The target is a phage tail assembly protein from Halomonas, or possibly one domain of it. Its binding site consists of strands and connecting loops, and offers a hydrophobic patch, exposed backbone and several charged side chains. The binder is a nanobody of 112 residues.

Target sequence: MDEHGTPEYLTYSGDGHCDIELDRMVTLASGVEVGALRMREPTVEDQVRHDEAKGSEAAKEIATMAHLCEMSPDDIKRLPLKSYKRLQEAYQGFLL

Starting nanobody: EVQLVESGGGLVQAGGSLRLSCVASGITVSKVQLAWYRQPPGNERDWVATIFRKRTFYADSVKGRFTVSRDNAKNTLYLQMNSLEPEDTATYYCWDFYSKIWGQGTLVTVSS

Nothing here is measured: the structures are predictions, and every binding outcome is inferred from them. Numbering runs sequentially along each chain, without an antibody scheme. Each design is made from, and compared with, the best so far, called the parent.

## Design 1: position 55

We change arginine 55 to phenylalanine in CDR2, the nanobody's second binding loop. Arg55 hydrogen-bonds to the backbone of target Leu22 and lies near the like-charged target Arg86. Predicted affinity is greatly reduced. The variant has no reliable placement on the target, but phenylalanine cannot donate that hydrogen bond, a loss that may outweigh any relief from repulsion.

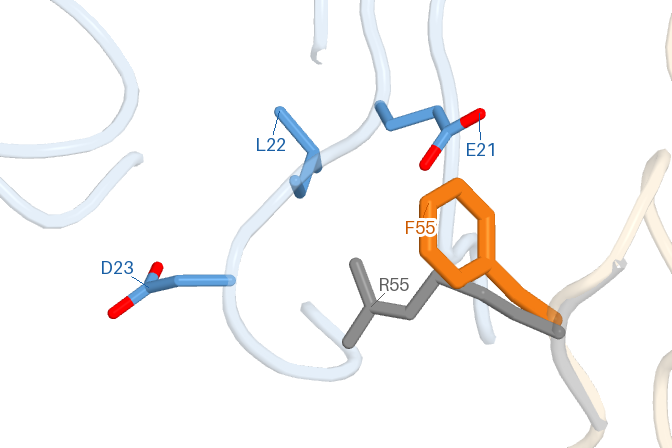
Arg55 (old side chain, gray) to Phe (new, orange), overlaid on the parent's pose beside target Glu21, Leu22 and Asp23 (blue). Only one of the repeated predictions is pictured each time, with dashes for its possible hydrogen bonds; some don't hold up in repeat predictions, and the text doesn't count them.

## Design 2: position 55

We change arginine 55 to leucine, again replacing the partner of target Leu22. Computed affinity stands below the parent's. The binding geometry is uncertain, but the two hydrophobic replacements together suggest that arginine's polar end matters.

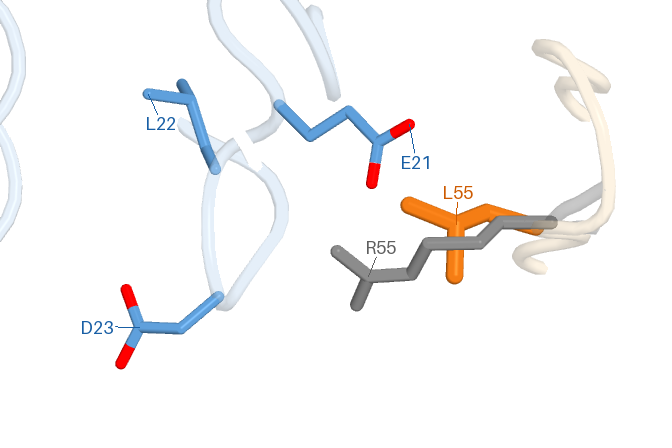
Arg55 to Leu, beside target Glu21, Leu22 and Asp23.

## Design 3: position 98

In CDR3, we change tyrosine 98 to histidine. The tyrosine rests against target Arg38. One would expect this variant to bind more weakly than the parent. No dependable complex emerges; perhaps the smaller, more polar ring covers Arg38 less well.

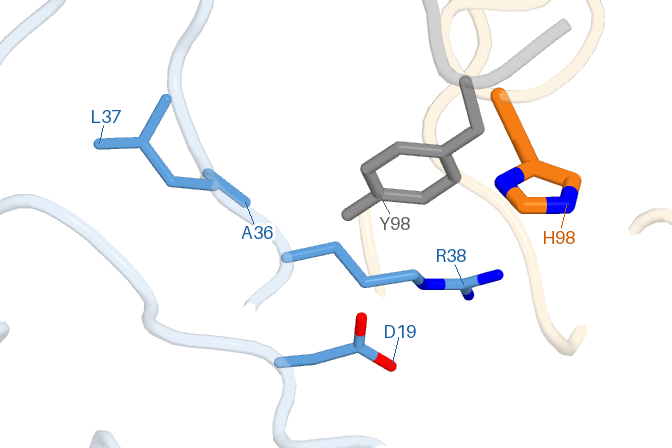
Tyr98 to His, with target Asp19, Ala36, Leu37 and Arg38.

## Design 4: position 98

At the same contact with target Arg38, we change tyrosine 98 to lysine. Per the model, binding moves sharply downward from the parent's level. The new contacts cannot be trusted, though a positive charge beside Arg38 is plausibly repelled.

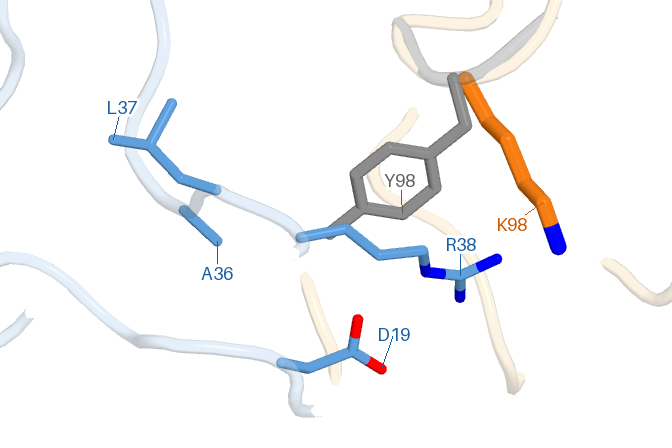
Tyr98 to Lys, overlaid on the parent's pose near target Asp19 and Arg38.

## Design 5: positions 97 and 98

We change phenylalanine 97 to leucine and tyrosine 98 to glutamate. Phe97 touches target Leu28, Val34 and Leu37, while Tyr98 meets target Arg38. The variant's predicted affinity appears lower than the parent's. Its placement is unresolved, and the substitutions cannot be separated, but offering Arg38 an opposite charge seems not to repay the loss of both rings.

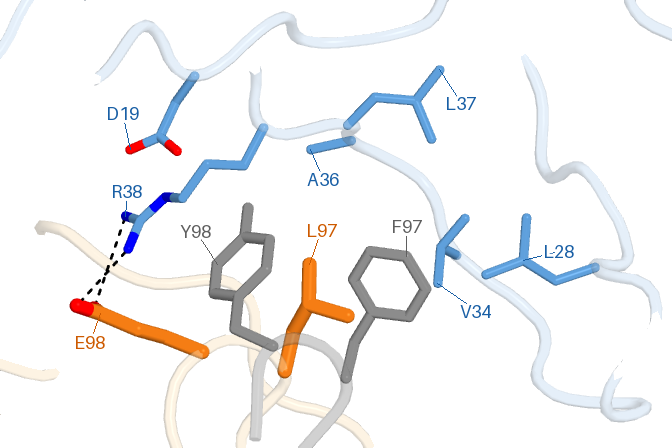
Phe97 to Leu and Tyr98 to Glu, with target Leu28, Val34, Leu37 and Arg38.

## Design 6: positions 33 and 95

We change glutamine 33 to tyrosine in CDR1 and tryptophan 95 to tyrosine in CDR3. Gln33 lies against target Val34, Gly35 and Ala36, hydrogen-bonding to the backbone of the latter two; Trp95 touches target Val32. Modelled affinity is much reduced. No convincing arrangement is found. Lost hydrogen bonds or poorer cover of Val32 could each contribute.

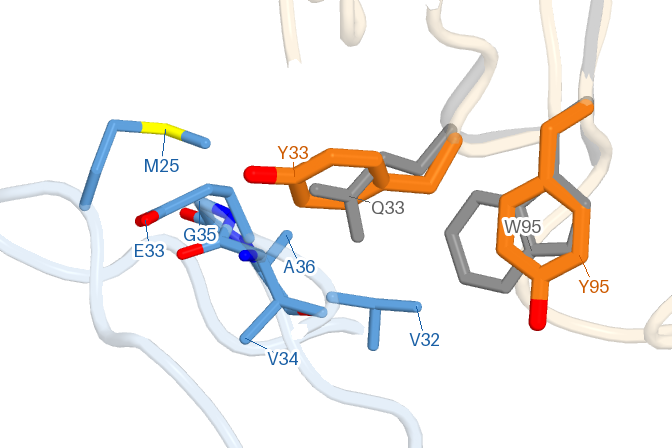
Gln33 and Trp95 to Tyr, overlaid on the parent's pose along target Val32 to Ala36.

## Design 7: position 57

We change phenylalanine 57 to tyrosine, where CDR2 meets target Met25. Predicted affinity stands about level with the parent's, and the starting nanobody remains the parent. Tyr57 still touches Met25, so the hydroxyl seems merely tolerated. Binder Arg55 is no longer near target Arg86, without evident benefit.

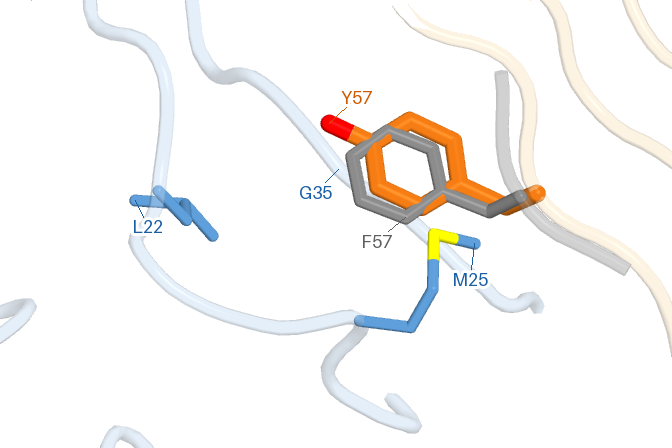
Phe57 to Tyr, with target Leu22, Met25 and Gly35.

## Design 8: position 33

We change glutamine 33 to glutamate, altering the residue that hydrogen-bonds to target Gly35 and Ala36. One would expect this variant to bind more tightly than the parent, and it becomes the new parent.

Binder Glu33 keeps both backbone bonds but leaves target Val34. Elsewhere, Arg55 forms a salt bridge with target Glu21 and is clear of target Arg86, while Phe97 reaches target Val32. Glutamate has glutamine's length, and its charged end may accept backbone hydrogen bonds more strongly. The neighbouring gains may also help.

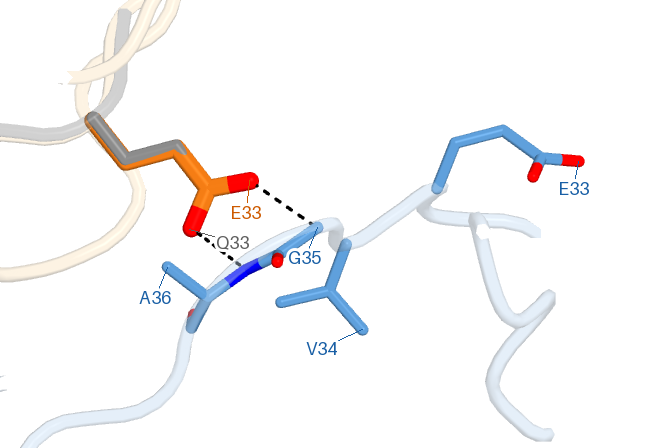
Binder Gln33 to Glu, against target Glu33, Val34, Gly35 and Ala36.

## Design 9: position 97

We change phenylalanine 97 to leucine, this time alone. The ring now spans target Leu28, Val32, Val34 and Leu37. In the model, binding moves downward relative to the parent. Leu97 reaches only Val34, suggesting that this patch needs breadth as well as hydrophobicity.

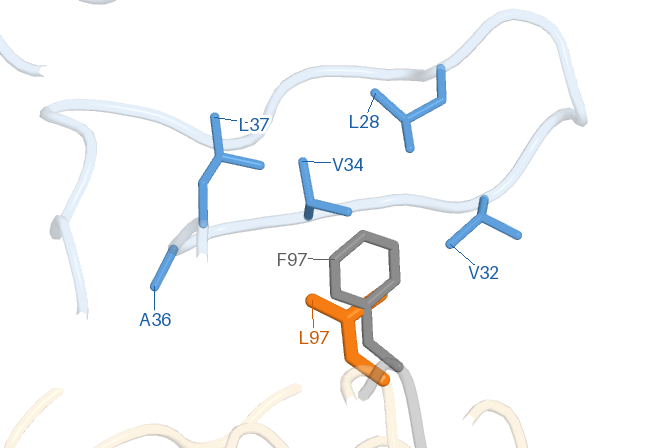
Phe97 to Leu, with target Leu28, Val32, Val34 and Leu37.

## Design 10: positions 33 and 97

We return glutamate 33 to glutamine and change phenylalanine 97 to arginine. The first residue bonds to the target backbone and the second covers the hydrophobic patch. Computed affinity appears far lower than the parent's. There is no trustworthy complex to inspect, but a charge on that patch probably adds to the cost of undoing the glutamate.

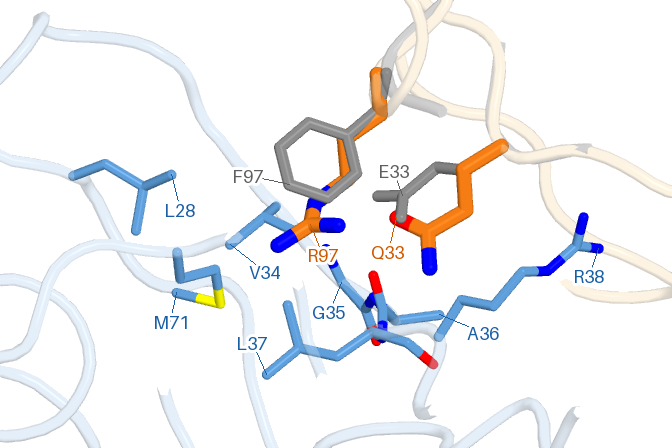
Glu33 to Gln and Phe97 to Arg, overlaid on the parent's pose near target Leu28 and Val34 to Arg38.

## Design 11: position 50

We change threonine 50 to phenylalanine. This CDR2 threonine only grazes target Met25. Predicted affinity is severely reduced. The nanobody finds no settled position, possibly because the ring is too bulky for a spot where binder Trp47 and Phe57 already contact Met25.

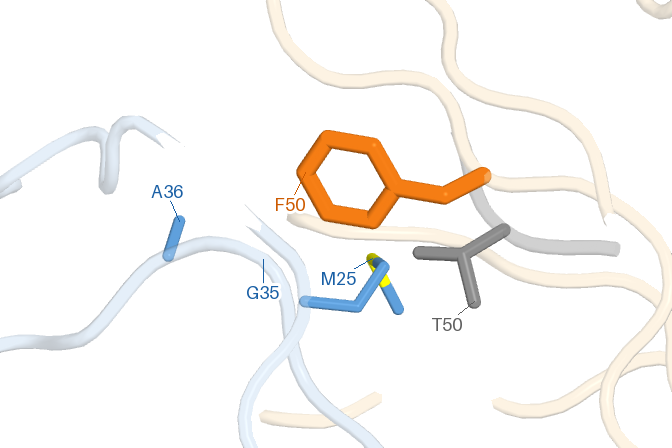
Thr50 to Phe, with target Met25, Gly35 and Ala36.

## Design 12: positions 52 and 53

In CDR2, we change phenylalanine 52 to isoleucine and arginine 53 to phenylalanine. Phe52 lies on target Asp19, Glu21 and Ala36, and Arg53 on target Thr11. Modelled affinity stands below the parent's.

Ile52 keeps only Ala36, while Phe53 takes over Asp19 and Glu21. Binder Glu33 loses its packing against Ala36, and Phe97 leaves target Val32. Shifting the ring along the loop may loosen the fit, and removing a positive charge near acidic residues may also cost something.

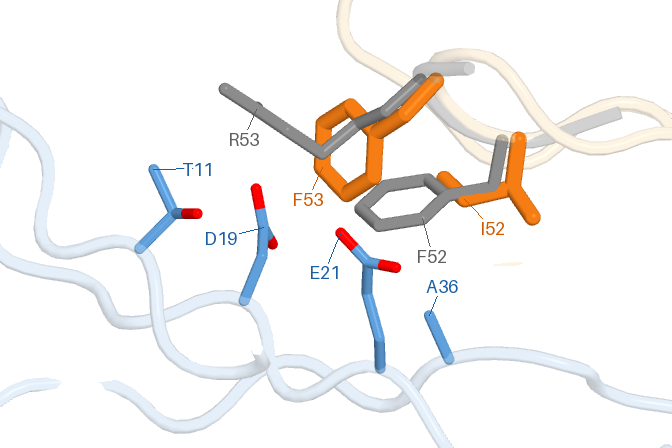
Phe52 to Ile and Arg53 to Phe, with target Thr11, Asp19, Glu21 and Ala36.

## Design 13: positions 53 and 57

We change arginine 53 to glutamine and phenylalanine 57 to leucine. The old residues touch target Thr11 and Met25, respectively. One would expect far weaker binding than the parent's. With the geometry in doubt, the lost charge and the lost ring both remain possible causes.

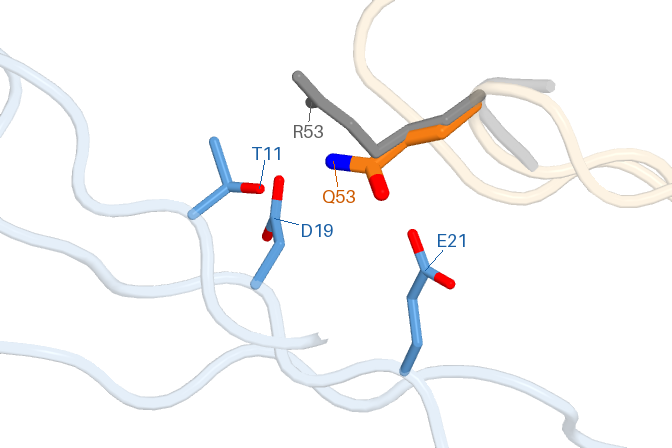
Arg53 to Gln, overlaid on the parent's pose near target Thr11, Asp19 and Glu21.

## Design 14: position 50

We change threonine 50 to glycine, at the light contact with target Met25. Per the model, binding moves downward from the parent's level. Gly50 makes no lasting target contact, and Phe97 loses target Val32. Since both a larger and a smaller residue fare worse, threonine may fill a limited space and steady the loop.

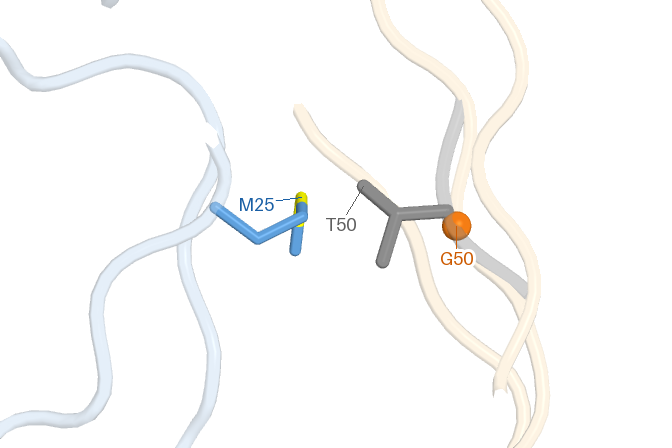
Thr50 to Gly, beside target Met25.

## Design 15: positions 56 and 98

We change threonine 56 to isoleucine and tyrosine 98 to phenylalanine. Thr56, in CDR2, has no persistent target contact; Tyr98 rests on target Arg38. Predicted affinity appears higher than the parent's, and both substitutions join Glu33 in the new parent.

Phe98 keeps Arg38 and adds target Asp19, Ala36 and Leu37, perhaps because the ring settles closer without its hydroxyl. Ile56 gains no stable contact, but an indirect contribution cannot be excluded.

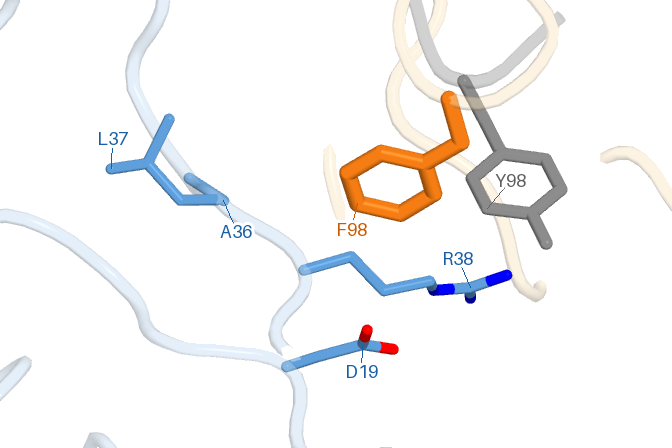
Tyr98 to Phe, with target Asp19, Ala36, Leu37 and Arg38.

## Design 16: position 98

We change phenylalanine 98 to valine, replacing the ring that touches target Asp19, Ala36, Leu37 and Arg38. Computed affinity is reduced. Val98 retains only Arg38. Binder Lys31 loses its backbone hydrogen bond to Arg38, and Phe97 loses target Val32. Valine is probably too short to fill the space and support its neighbours.

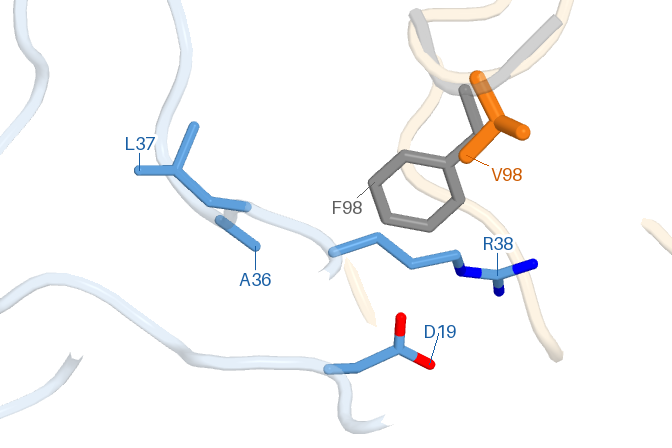
Phe98 to Val, with target Asp19, Ala36, Leu37 and Arg38.

## Design 17: positions 33 and 98

We change glutamate 33 to glutamine and phenylalanine 98 to asparagine. Together, the old residues cover target Asp19 and Gly35 through Arg38. Predicted affinity stands far below the parent's.

Gln33 keeps the backbone bonds, but Asn98 touches only Arg38. Also lost are the Lys31 bond to target Arg38, an Arg53 salt bridge to target Glu21, and the Phe97 contact with target Leu28. A small polar residue at 98 plausibly compounds the loss of glutamate.

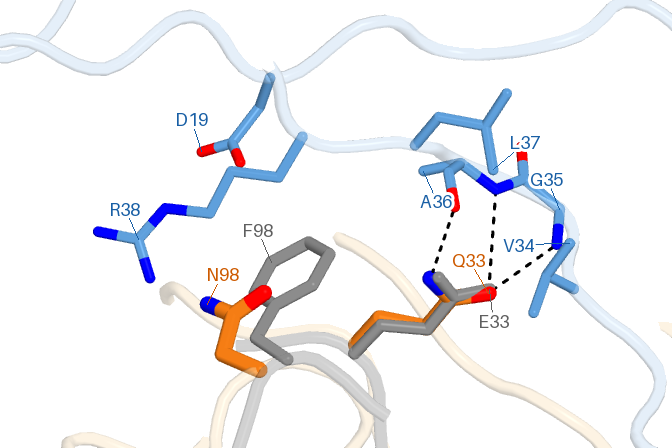
Glu33 to Gln and Phe98 to Asn, with target Asp19 and Val34 to Arg38.

## Design 18: positions 97 and 98

We change phenylalanine 97 to isoleucine and phenylalanine 98 to tyrosine. These rings cover the target's hydrophobic patch and the surface around its Arg38. One would expect this variant to bind much more weakly than the parent.

Ile97 just brushes target Glu33 and Val34, Tyr98 meets only Arg38, and Arg55 stops packing against target Glu21. Both substitutions shed contacts, so both probably contribute.

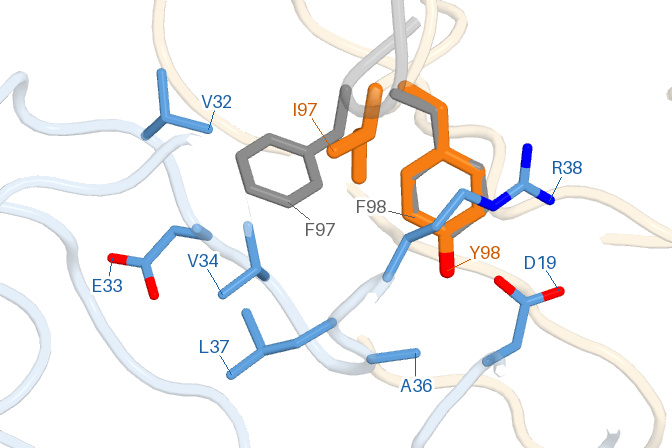
Phe97 to Ile and Phe98 to Tyr, with target Asp19, Glu33, Val34, Leu37 and Arg38.

## Design 19: position 33

We change glutamate 33 to aspartate, at the hydrogen bonds to target Gly35 and Ala36. Modelled binding moves steeply downward relative to the parent. No reliable complex is obtained. Aspartate keeps the charge but is one methylene shorter, so it may fail to reach the backbone.

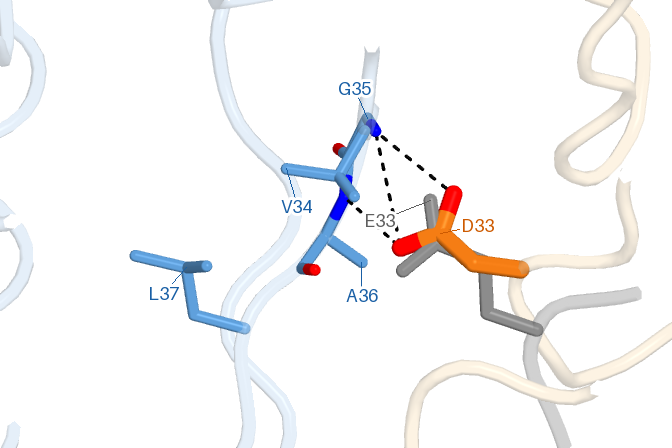
Glu33 to Asp, with target Val34, Gly35, Ala36 and Leu37.

## What this target wants

The best overall is design 15, predicted to bind far better than the starting nanobody. It carries glutamine 33 to glutamate, threonine 56 to isoleucine and tyrosine 98 to phenylalanine, and its interface is modelled with confidence.

Final sequence: EVQLVESGGGLVQAGGSLRLSCVASGITVSKVELAWYRQPPGNERDWVATIFRKRIFYADSVKGRFTVSRDNAKNTLYLQMNSLEPEDTATYYCWDFFSKIWGQGTLVTVSS

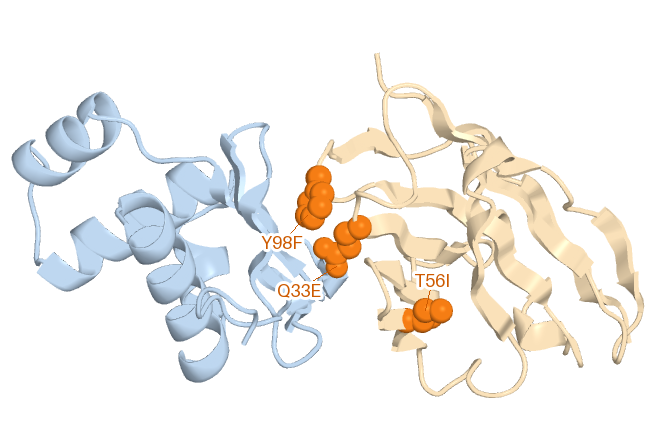
The final complex, with the target pale blue, the binder pale orange and the substituted side chains as orange spheres.

The predictions favor two adjacent phenylalanines in CDR3. Phe97 spreads over target Leu28, Val32, Val34 and Leu37, and Phe98 covers target Asp19 and Ala36 through Arg38. In CDR1 they favor glutamate at position 33, apparently for both its charge and its reach to the backbone of target Gly35 and Ala36.

In CDR2, they favor keeping Arg53 and Arg55, which both form salt bridges with target Glu21 and hydrogen-bond to target Thr11 and the Leu22 backbone, respectively. Phe52 packs alongside, although it and Arg53 are changed only in paired substitutions. Near target Met25, position 50 suits the modest size of threonine, and position 57 accepts phenylalanine or tyrosine. Binder Lys31, Tyr37, Trp47 and Trp95 complete the interface, but none is tested alone.

The predictions argue against smaller or charged residues at 97 and 98, hydrophobic replacements at 55, a bulky ring or glycine at 50, and a shorter acid at 33.